An antibody Fv against NAD(P)H:quinone oxidoreductase

A histidine near the end of a helix, just before the chain turns into a strand, is the landmark of this site on NAD(P)H:quinone oxidoreductase from Pseudomonadota. The antibody's third heavy-chain loop lies against it. All the structures here are models, and the effects on binding are predicted from them rather than measured.

Target sequence: MKFIAYTSLLHADTSPLGLADEHIETEKMLADSGIVYTLLRNGWYSENYLASAPAALEHGVFIGAAGDGKIASATRADYAAAAARVISEAGHEGKVYELAGDSAWTLTQLAAELTKQSGKQVTYQNLSEADFAAALKSVGLPDGLADMLADSDVGASKGGLFDNSKTLSKLIGRPTTTLAESVSHLFNVNN

Starting Fv: VH: QVQLVQSGSELKKPGASVKVSCKASGYTNPLHTINWVRQAPGQGLEWMGWIWALNGRPTYAQGFTGRFVFSLDTSVSTAYLQISSLKAEDTAVYYCARGRAKLDGRFVIPQAMAVWGQGTTVTVSS VL: DIQMTQSPSTLSASVGDRVTITCRASQSISDYLAWYQQKPGKAPKLLIYKASTLESGVPSRFSGSGSGTEFTLTISSLQPDDFATYYCQQYYPRRNTFGQGTKLEIK

Predicted starting complex, target first:
């Protein structure tokens, strides 16, 4: 039997993130299509915050609009392992999976972890949604992208990237990668 | 285009205080530092420190950690330099300066000082 | 603090000359170096940033080179408007430092 595994957004049906709107539209189209499908409602990638981590040692400050919102991120590899299980194993047809990391953290805790492991002070500067979007636009991001990133951070401040179900780790049969491990991997190229 | 307009020249006695303003006009952007630079008569440029426009956190160069205070009033896009207990050696032109903002992802990149105020002469004479 | 040392302190030259000013850092600053021109009674003007990138509106006779600890500013053919004092400045993260300046005088 053929079916589709669609990557959607964590808690898309109740999400405060504006990105959820497009995902809900697609989920509705799949539901109306008659095609057998599975929804992988992914939380955030840890890599979204860590891709520029070498720059953290040079700059000392990063910005956002997520306040004290808890983010239960996982690695791209963790989410890929879940997708592989869903595609290759029977029993996943018609399921909706809310996928997020086992541990949640704030952007302030990310700054603290980067400081701890690098020995150089890194701070998180929280901005209003409007100020964060304006800052991104001022350095040349397209208006739509800047607005989407600012909206997503505010959604995180409202709990939109938090989940404690442990569905991802259960599905892949192992713990997800923690923030501390992900930061350690960035600085531990020789260990 | 961003412009930095400073307050006018000041004549002060030793022991007094002075507060120099630096108002940003045109487009403003919180992603940079506002630098303060001193130039005594016949001397070179001396970096005094900066204040981080995002959060008002100052950093002072060595030798400027005592009588010198940087502050911001974001409601009027203005940075301030206050010098207390003025000495004759504080006689100088004081400049404010800033860079253009740039990011790498979410990380703020260091910038050269592309925009300068016109300078404020402070004269301390007994 | 990272110390910046310029040489020479004073340079005499004629219109049309090629001149070079050097700047040394006490530790590596990668390419986070800027050059400024200052005329008497005026604020400094940014000429070059990131060691070699020419600021918009600056004549192409100005150029910069170097990385790490050694940097140069070159003016390929001096014009009357170029007689001024020149400063290098490091802006490696967290602190800034100016060189002591080079006064370029007409011979």
């Amino acid at each position: 039997m053929k079916f589709i595994a669609y990557t959607s957004l964590l808690h898309a049906d109740t999400s405060p993130l504006g990105l959820a709107d497009e995902h809900i539209e697609t989920e509705k189209m799949l539901a109306d299509s008659g095609i057998v499908y599975t929804l992988l409602r992914n939380g955030w990638y840890s890599e979204n915050y860590l891709a520029s981590a070498p720059a953290a040692l040079e700059h000392g400050v990063f910005i956002g609009a997520a306040g004290d919102g808890k983010i239960a991120s996982a690695t791209r590899a963790d989410y890929a392992a879940a997708a592989a299980r869903v595609i290759s194993e029977a029993g996943h047809e018609g399921k909706v999976y809310e996928l997020a990391g086992d541990s949640a953290w704030t952007l302030t805790q990310l700054a603290a972890e980067l400081t701890k492991q690098s020995g150089k002070q890194v701070t998180y500067q929280n901005l209003s949604e409007a100020d964060f979007a304006a800052a991104l636009k001022s350095v040349g991001l397209p208006d739509g992208l800047a607005d989407m990133l600012a909206d997503s951070d505010v959604g995180a401040s409202k709990g939109g990237l938090f989940d404690n179900s442990k569905t991802l780790s259960k599905l892949i049969g192992r713990p997800t990668t923690t923030l501390a491990e992900s930061v350690s991997h960035l600085f531990n190229v020789n260990n | 285009q961003v412009q930095l307009v400073q307050s006018g020249s000041e004549l002060k006695k030793p022991g007094a205080s002075v507060k120099v303003s630096c108002k940003a006009s045109g487009y403003t952007n919180p992603l940079h530092t506002i630098n303060w630079v001193r130039q005594a008569p016949g001397q070179g440029l001396e970096w005094m420190g900066w204040i981080w426009a995002l959060n008002g956190r100052p950093t002072y160069a060595q030798g400027f950690t005592g009588r010198f205070v940087f502050s911001l009033d974001t409601s009027v896009s203005t940075a301030y330099l206050q010098i207390s207990s003025l000495k004759a050696e504080d006689t100088a032109v004081y400049y404010c300066a800033r860079g253009r903002a740039k990011l790498d992802g979410r990380f703020v990149i260091p910038q050269a000082m592309a925009v300068w105020g016109q300078g404020t002469t402070v004269t301390v004479s007994s | 603090d990272i110390q910046m040392t310029q040489s020479p302190s004073t340079l005499s030259a004629s219109v049309g000359d090629r001149v070079t000013i050097t700047c040394r850092a006490s530790q590596s600053i990668s390419d986070y170096l800027a050059w400024y021109q200052q005329k008497p009674g005026k604020a400094p003007k940014l000429l070059i940033y990131k060691a070699s990138t020419l600021e918009s509106g600056v004549p192409s006779r100005f150029s910069g080179s170097g990385s790490g600890t050694e940097f140069t500013l070159t003016i390929s053919s001096l014009q009357p408007d170029d007689f001024a004092t020149y400063y290098c400045q490091q802006y490696y993260p967290r602190r800034n430092t100016f060189g002591q300046g080079t006064k370029l005088e007409i011979k």

Numbering is sequential along each chain. Antibody residues are marked VH or VL, and unmarked residues belong to the target.

The histidine is His59, and VH residues 107 to 110 of CDR-H3 gather around it. The same loop pairs its backbone with the strand at Val61 and Ile63. CDR-H1 and CDR-H2 reach toward Gln125, Leu127 and Ser138, while CDR-L3 meets Glu58. Each trial mutates the best design so far, the incumbent.

Trial 1 combines VH L54V in CDR-H2 with VH G105L in CDR-H3. The original leucine rests on Leu127, and the glycine just grazes Ser52. Where both are made, predicted affinity falls sharply. The model finds no reliable binding mode, and neither mutation can be blamed individually.

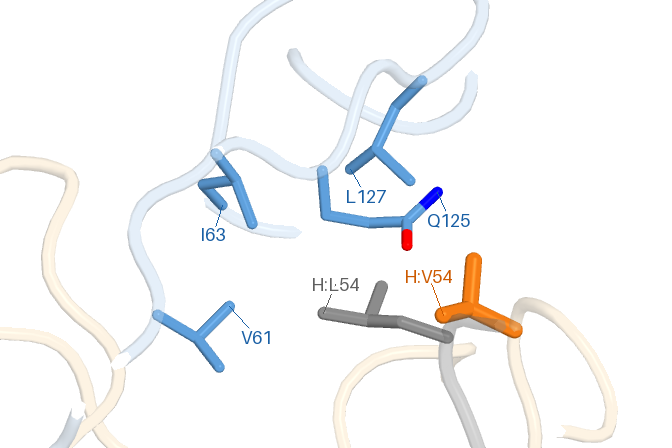
VH L54V near Val61, Ile63, Gln125 and Leu127, with the old side chain gray, the new one orange and target residues blue. Throughout, dashed lines are the polar contacts of just the one model drawn; the description keeps to bonds found in a majority of the models.

Trial 2 makes VH G105P, replacing only that glycine beside Ser52. The calculations indicate that it strongly disfavors complex formation. No dependable pose emerges, but proline restricts the backbone and removes an amide hydrogen, either of which could disturb the loop.

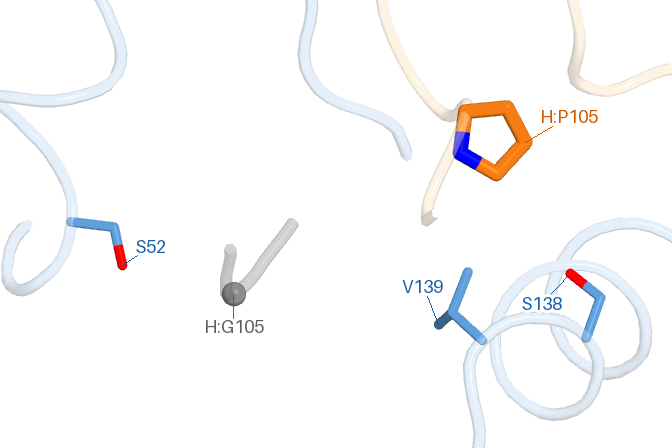
VH G105P laid onto the earlier design's pose, with Ser52, Ser138 and Val139.

Trial 3 is VH R106F. This CDR-H3 arginine lies against Tyr49, hydrogen-bonds with the backbone of Ile63 and forms a salt bridge with Asp153. If phenylalanine is introduced, the predicted verdict is severe impairment, and the Fv's placement becomes uncertain. A ring might still pack against tyrosine, but it has no charge or hydrogen-bond donors, which probably matters here.

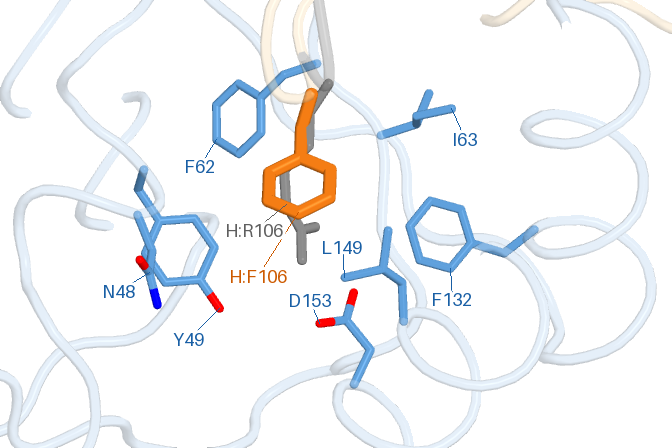
VH R106F among Tyr49, Phe62, Ile63 and Asp153.

Trial 4 moves one residue along to VH F107L. The phenylalanine sits between helix and strand, touching Ser52, Ala56, His59 and Phe62. With leucine there, computed affinity drops steeply. There is no trustworthy pose to inspect, though keeping the position hydrophobic is apparently not enough.

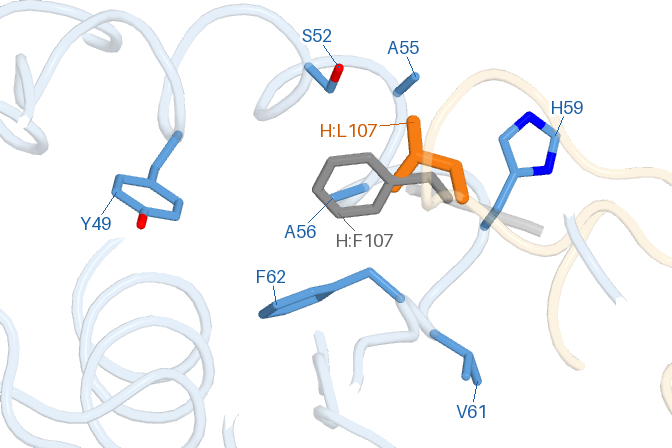
VH F107L with Ser52, Ala56, His59 and Phe62.

Trial 5 returns to the glycine that brushes Ser52, with VH G105Y. The calculations weigh heavily against this complex and leave its geometry unresolved. Leucine, proline and tyrosine have all appeared in losing designs, so I suspect the loop needs either glycine's backbone freedom or its lack of bulk.

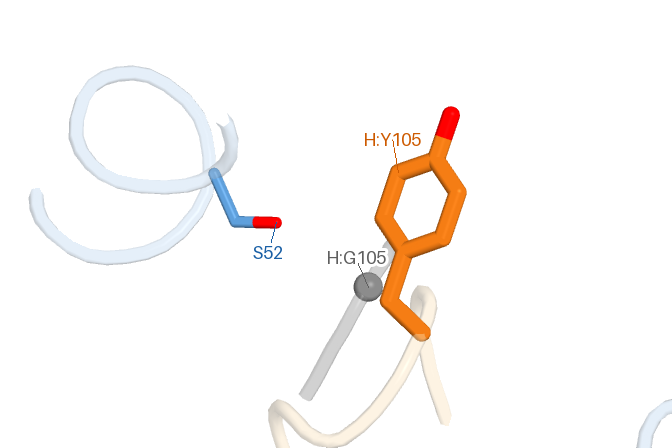
VH G105Y beside Ser52.

Trial 6 makes VH L54S, exchanging the leucine on Leu127 for a small polar residue. The predicted verdict is much weaker binding, with no settled pose. Serine would cover Leu127 poorly, so lost hydrophobic burial is a plausible cause.

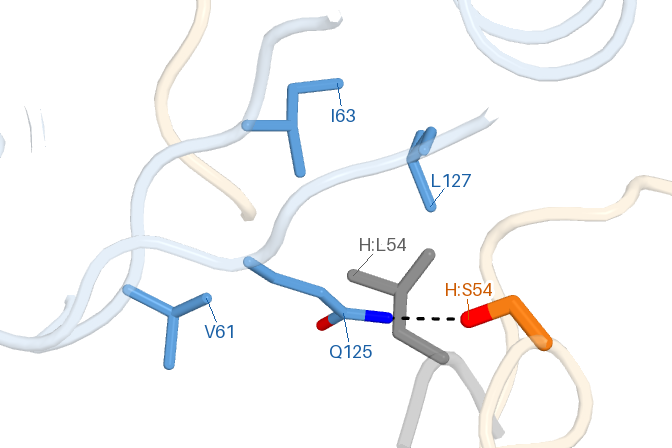
VH L54S near Val61, Ile63, Gln125 and Leu127.

Trial 7 pairs VH L54F with VH N55D. The leucine contacts Leu127, and the asparagine both leans on Gln125 and hydrogen-bonds to it. Where these are made, modelled affinity plunges. Without a credible complex, I cannot separate the effect of the larger ring from that of the new charge.

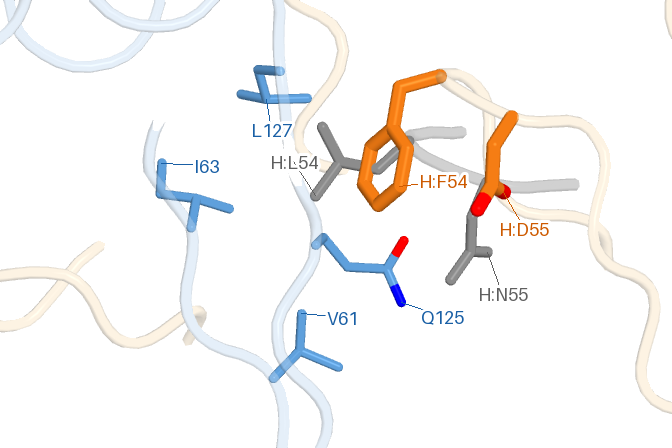
VH L54F and VH N55D with Val61, Ile63, Gln125 and Leu127.

Trial 8 is VH F107R, again replacing the ring that lies against Ala56 and Phe62. The calculations indicate that arginine strongly disfavors association, and they yield no firm pose. A long, charged side chain may be hard to accommodate in this partly nonpolar spot.

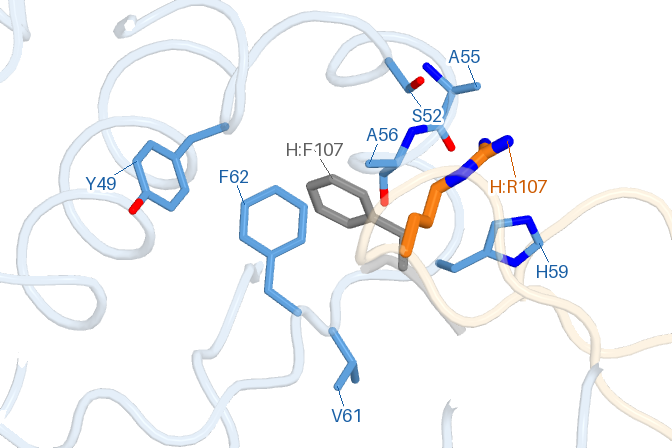
VH F107R with Ser52, Ala55, Ala56, His59 and Phe62.

Trial 9 changes the same ring with VH F107D and adds VL R94T, at a CDR-L3 arginine that bonds to the backbone of Gln121. If both are introduced, the forecast is a large impairment, with the binding mode undetermined. Burying a carboxylate and losing the arginine's bond could each contribute.

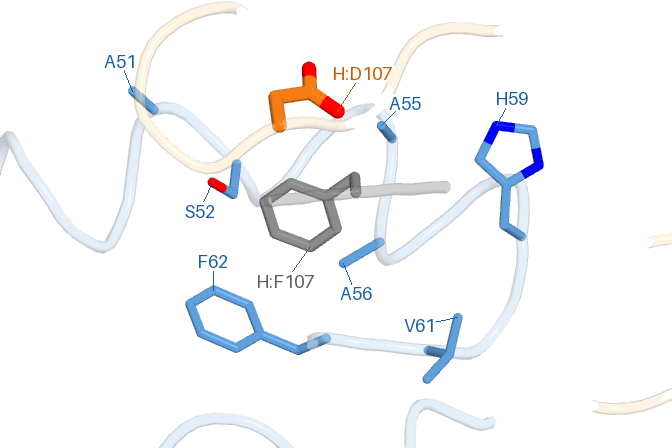
VH F107D with Ser52, Ala56, His59 and Phe62.

Trial 10 makes VH N55D alone, at the asparagine bonded to Gln125. Predicted affinity falls a long way, and the Fv cannot be placed with confidence. Aspartate has almost the same shape, which points to the added charge or the lost amide donor. This mutation could by itself account for trial 7.

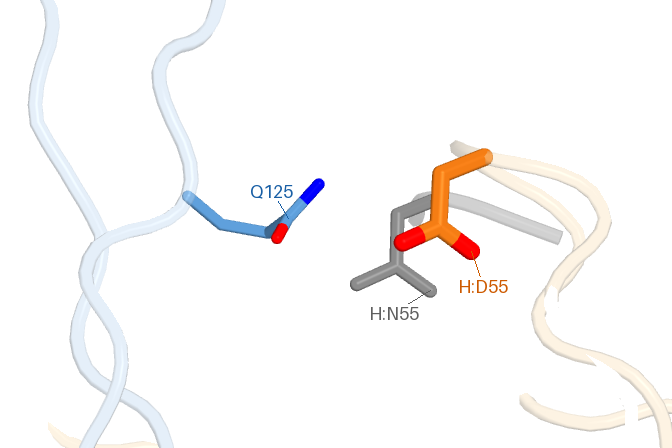
VH N55D beside Gln125.

Trial 11 combines VH L54P, at the Leu127 contact, with VH I109M, at a CDR-H3 isoleucine resting on His59. The calculations indicate that the pair disfavors complex formation. No reliable contacts are available to explain why, and the starting design remains the incumbent.

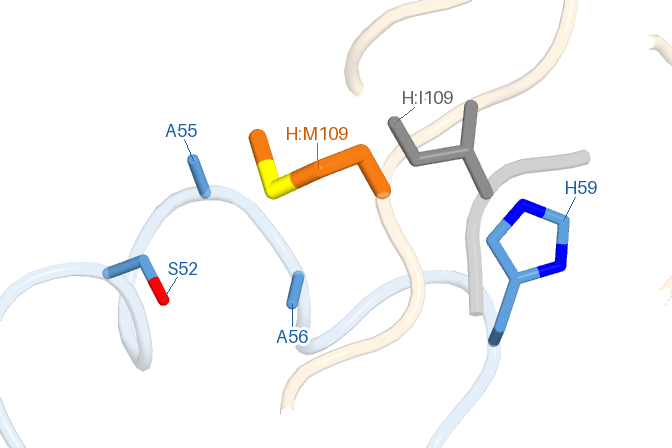
VH I109M with Ser52, Ala55, Ala56 and His59.

Trial 12 is VH P30I in CDR-H1, where the proline has no consistent contact with the target. If isoleucine is introduced, the predicted verdict is improvement, and this becomes the incumbent. VH Ile30 now lies against Leu127, while VH Leu54 gives up that contact. Across the interface, VL Arg94 gains a hydrogen bond to the backbone of Leu57. The likely benefit is better hydrophobic cover for Leu127, although releasing the proline's constraint may also help.

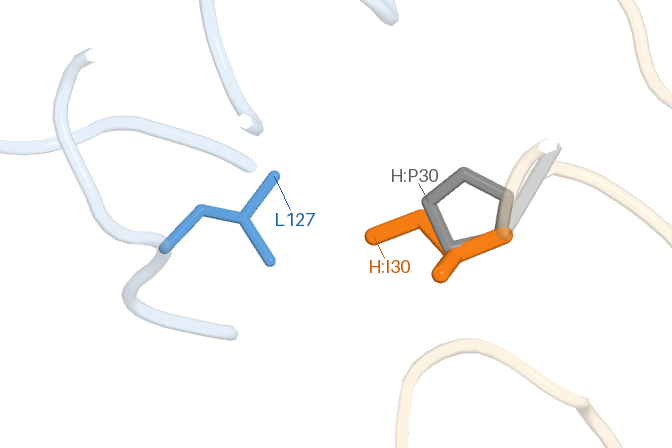
VH P30I beside Leu127.

Trial 13 adds VH F107A. In the incumbent's model, the ring contacts Ala53, Ala56, Phe62 and Leu114. Where alanine replaces it, predicted affinity climbs substantially, and the mutation is carried forward. The methyl group fits against Ala55 and Ala56. Around it, VH Arg106 gains a backbone hydrogen bond to Ser52, VH Val108 meets Ile63, and VL Pro93 gains a backbone hydrogen bond to His59.

My reading is that a small, uncharged side chain lets the loops seat more closely, as leucine, arginine and aspartate might not. Those were tried before VH P30I was present, however, so the comparison is imperfect.

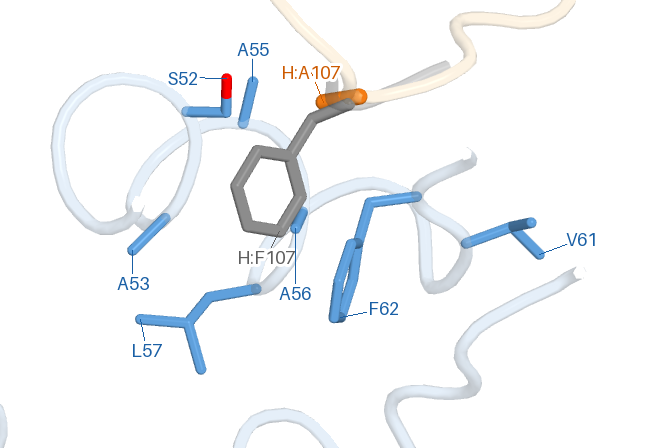
VH F107A with Ala53, Ala55, Ala56 and Phe62.

Trial 14 makes VL P93T. This CDR-L3 proline presses against Glu58 and makes the backbone bond to His59. The calculations indicate that threonine strongly disfavors binding, so the incumbent stands. The new residue only skims Glu58, and neighboring VL Tyr92 loses its hydrogen bond to that glutamate. Proline probably holds the loop in a shape that serves both positions.

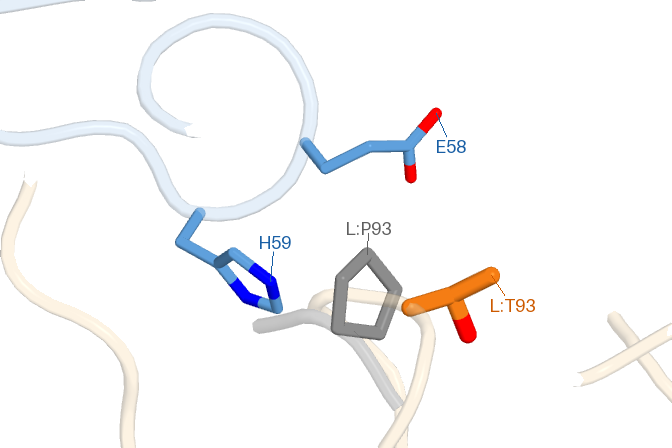
VL P93T with Glu58 and His59.

Trial 15 combines VH M113I in CDR-H3 with VL Y32K in CDR-L1. The methionine has no regular target contact, whereas the tyrosine touches His59 and hydrogen-bonds to it. With both introduced, the computed verdict is improvement, and both join the incumbent. Neither new side chain steadily touches the target. VL Tyr92 picks up packing against His59, and VH Leu31 loses its contact with Ala135. These shifts do not clearly explain the gain, and neither mutation can be credited alone.

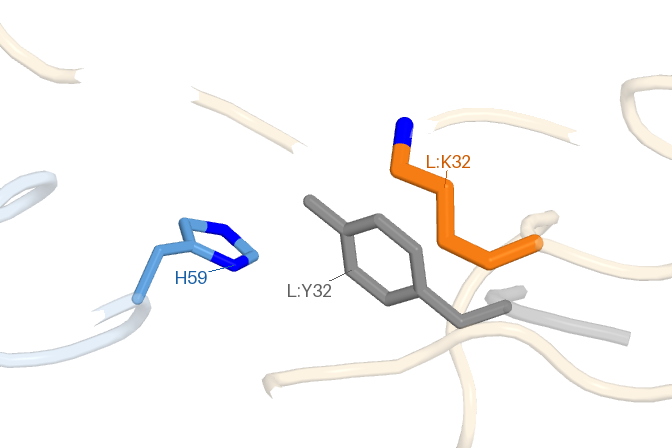
VL Y32K with His59.

Trial 16 is VL Y92D. The tyrosine lies across Glu58 and His59 and hydrogen-bonds to the glutamate. Where aspartate takes its place, predicted affinity declines, and the mutation is dropped. Its carboxylate sits close to that of Glu58, and VL Pro93 loses its bond to His59. Repulsion together with lost aromatic packing is the likely cause.

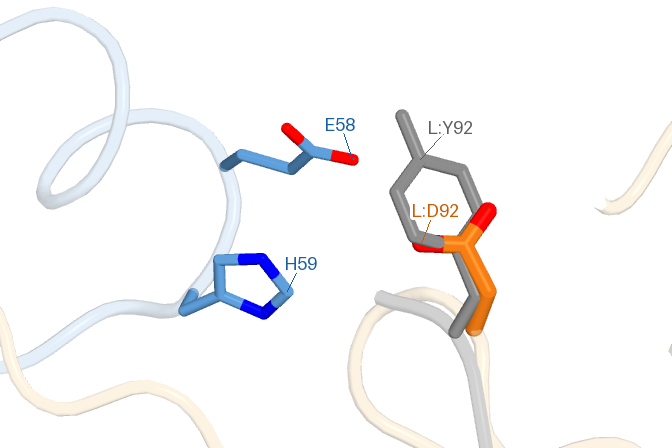
VL Y92D with Glu58 and His59.

The best design overall is the one from trial 15, carrying VH P30I, VH F107A, VH M113I and VL Y32K. It is predicted to bind far better than the start, and its interface is modelled with confidence.

Final Fv: VH: QVQLVQSGSELKKPGASVKVSCKASGYTNILHTINWVRQAPGQGLEWMGWIWALNGRPTYAQGFTGRFVFSLDTSVSTAYLQISSLKAEDTAVYYCARGRAKLDGRAVIPQAIAVWGQGTTVTVSS VL: DIQMTQSPSTLSASVGDRVTITCRASQSISDKLAWYQQKPGKAPKLLIYKASTLESGVPSRFSGSGSGTEFTLTISSLQPDDFATYYCQQYYPRRNTFGQGTKLEIK

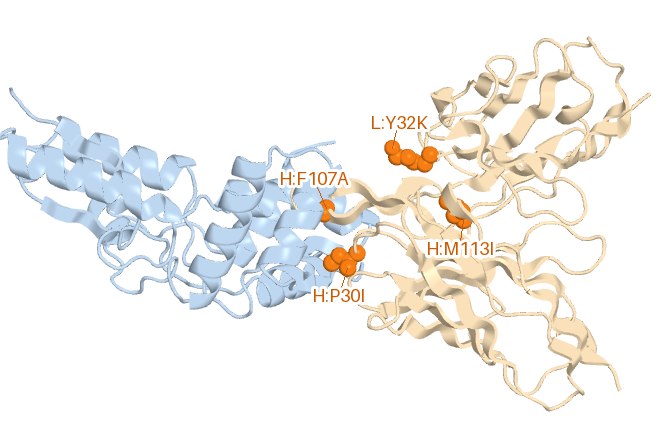
The whole final complex, with the target pale blue, the Fv pale orange and side chains that differ from the start as orange spheres.

The predictions favor a CDR-H3 whose backbone can bond to Ser52, Val61 and Ile63. That goes with glycine at VH 105, a small alanine at VH 107, and arginine at VH 106 to pair with Asp153. Aliphatic residues supply the surrounding packing: VH Leu103 against Ile63, Leu136 and Val139, VH Val108 along the strand, and VH Ile109 and VH Pro110 against His59. To one side, the models prefer VH Ile30 over Leu127, with VH Leu54 and neutral VH Asn55 beside Gln125. To the other, they favor VL Tyr92, VL Pro93 and VL Arg94 around Glu58 and His59, offering a ring, a constrained backbone and hydrogen-bond donors.

They argue against bulk or proline at VH 105, trading away the arginine at VH 106, leucine or charged residues at VH 107, serine at VH 54 and threonine at VL 93. They also disfavor acidic side chains facing Gln125 or Glu58.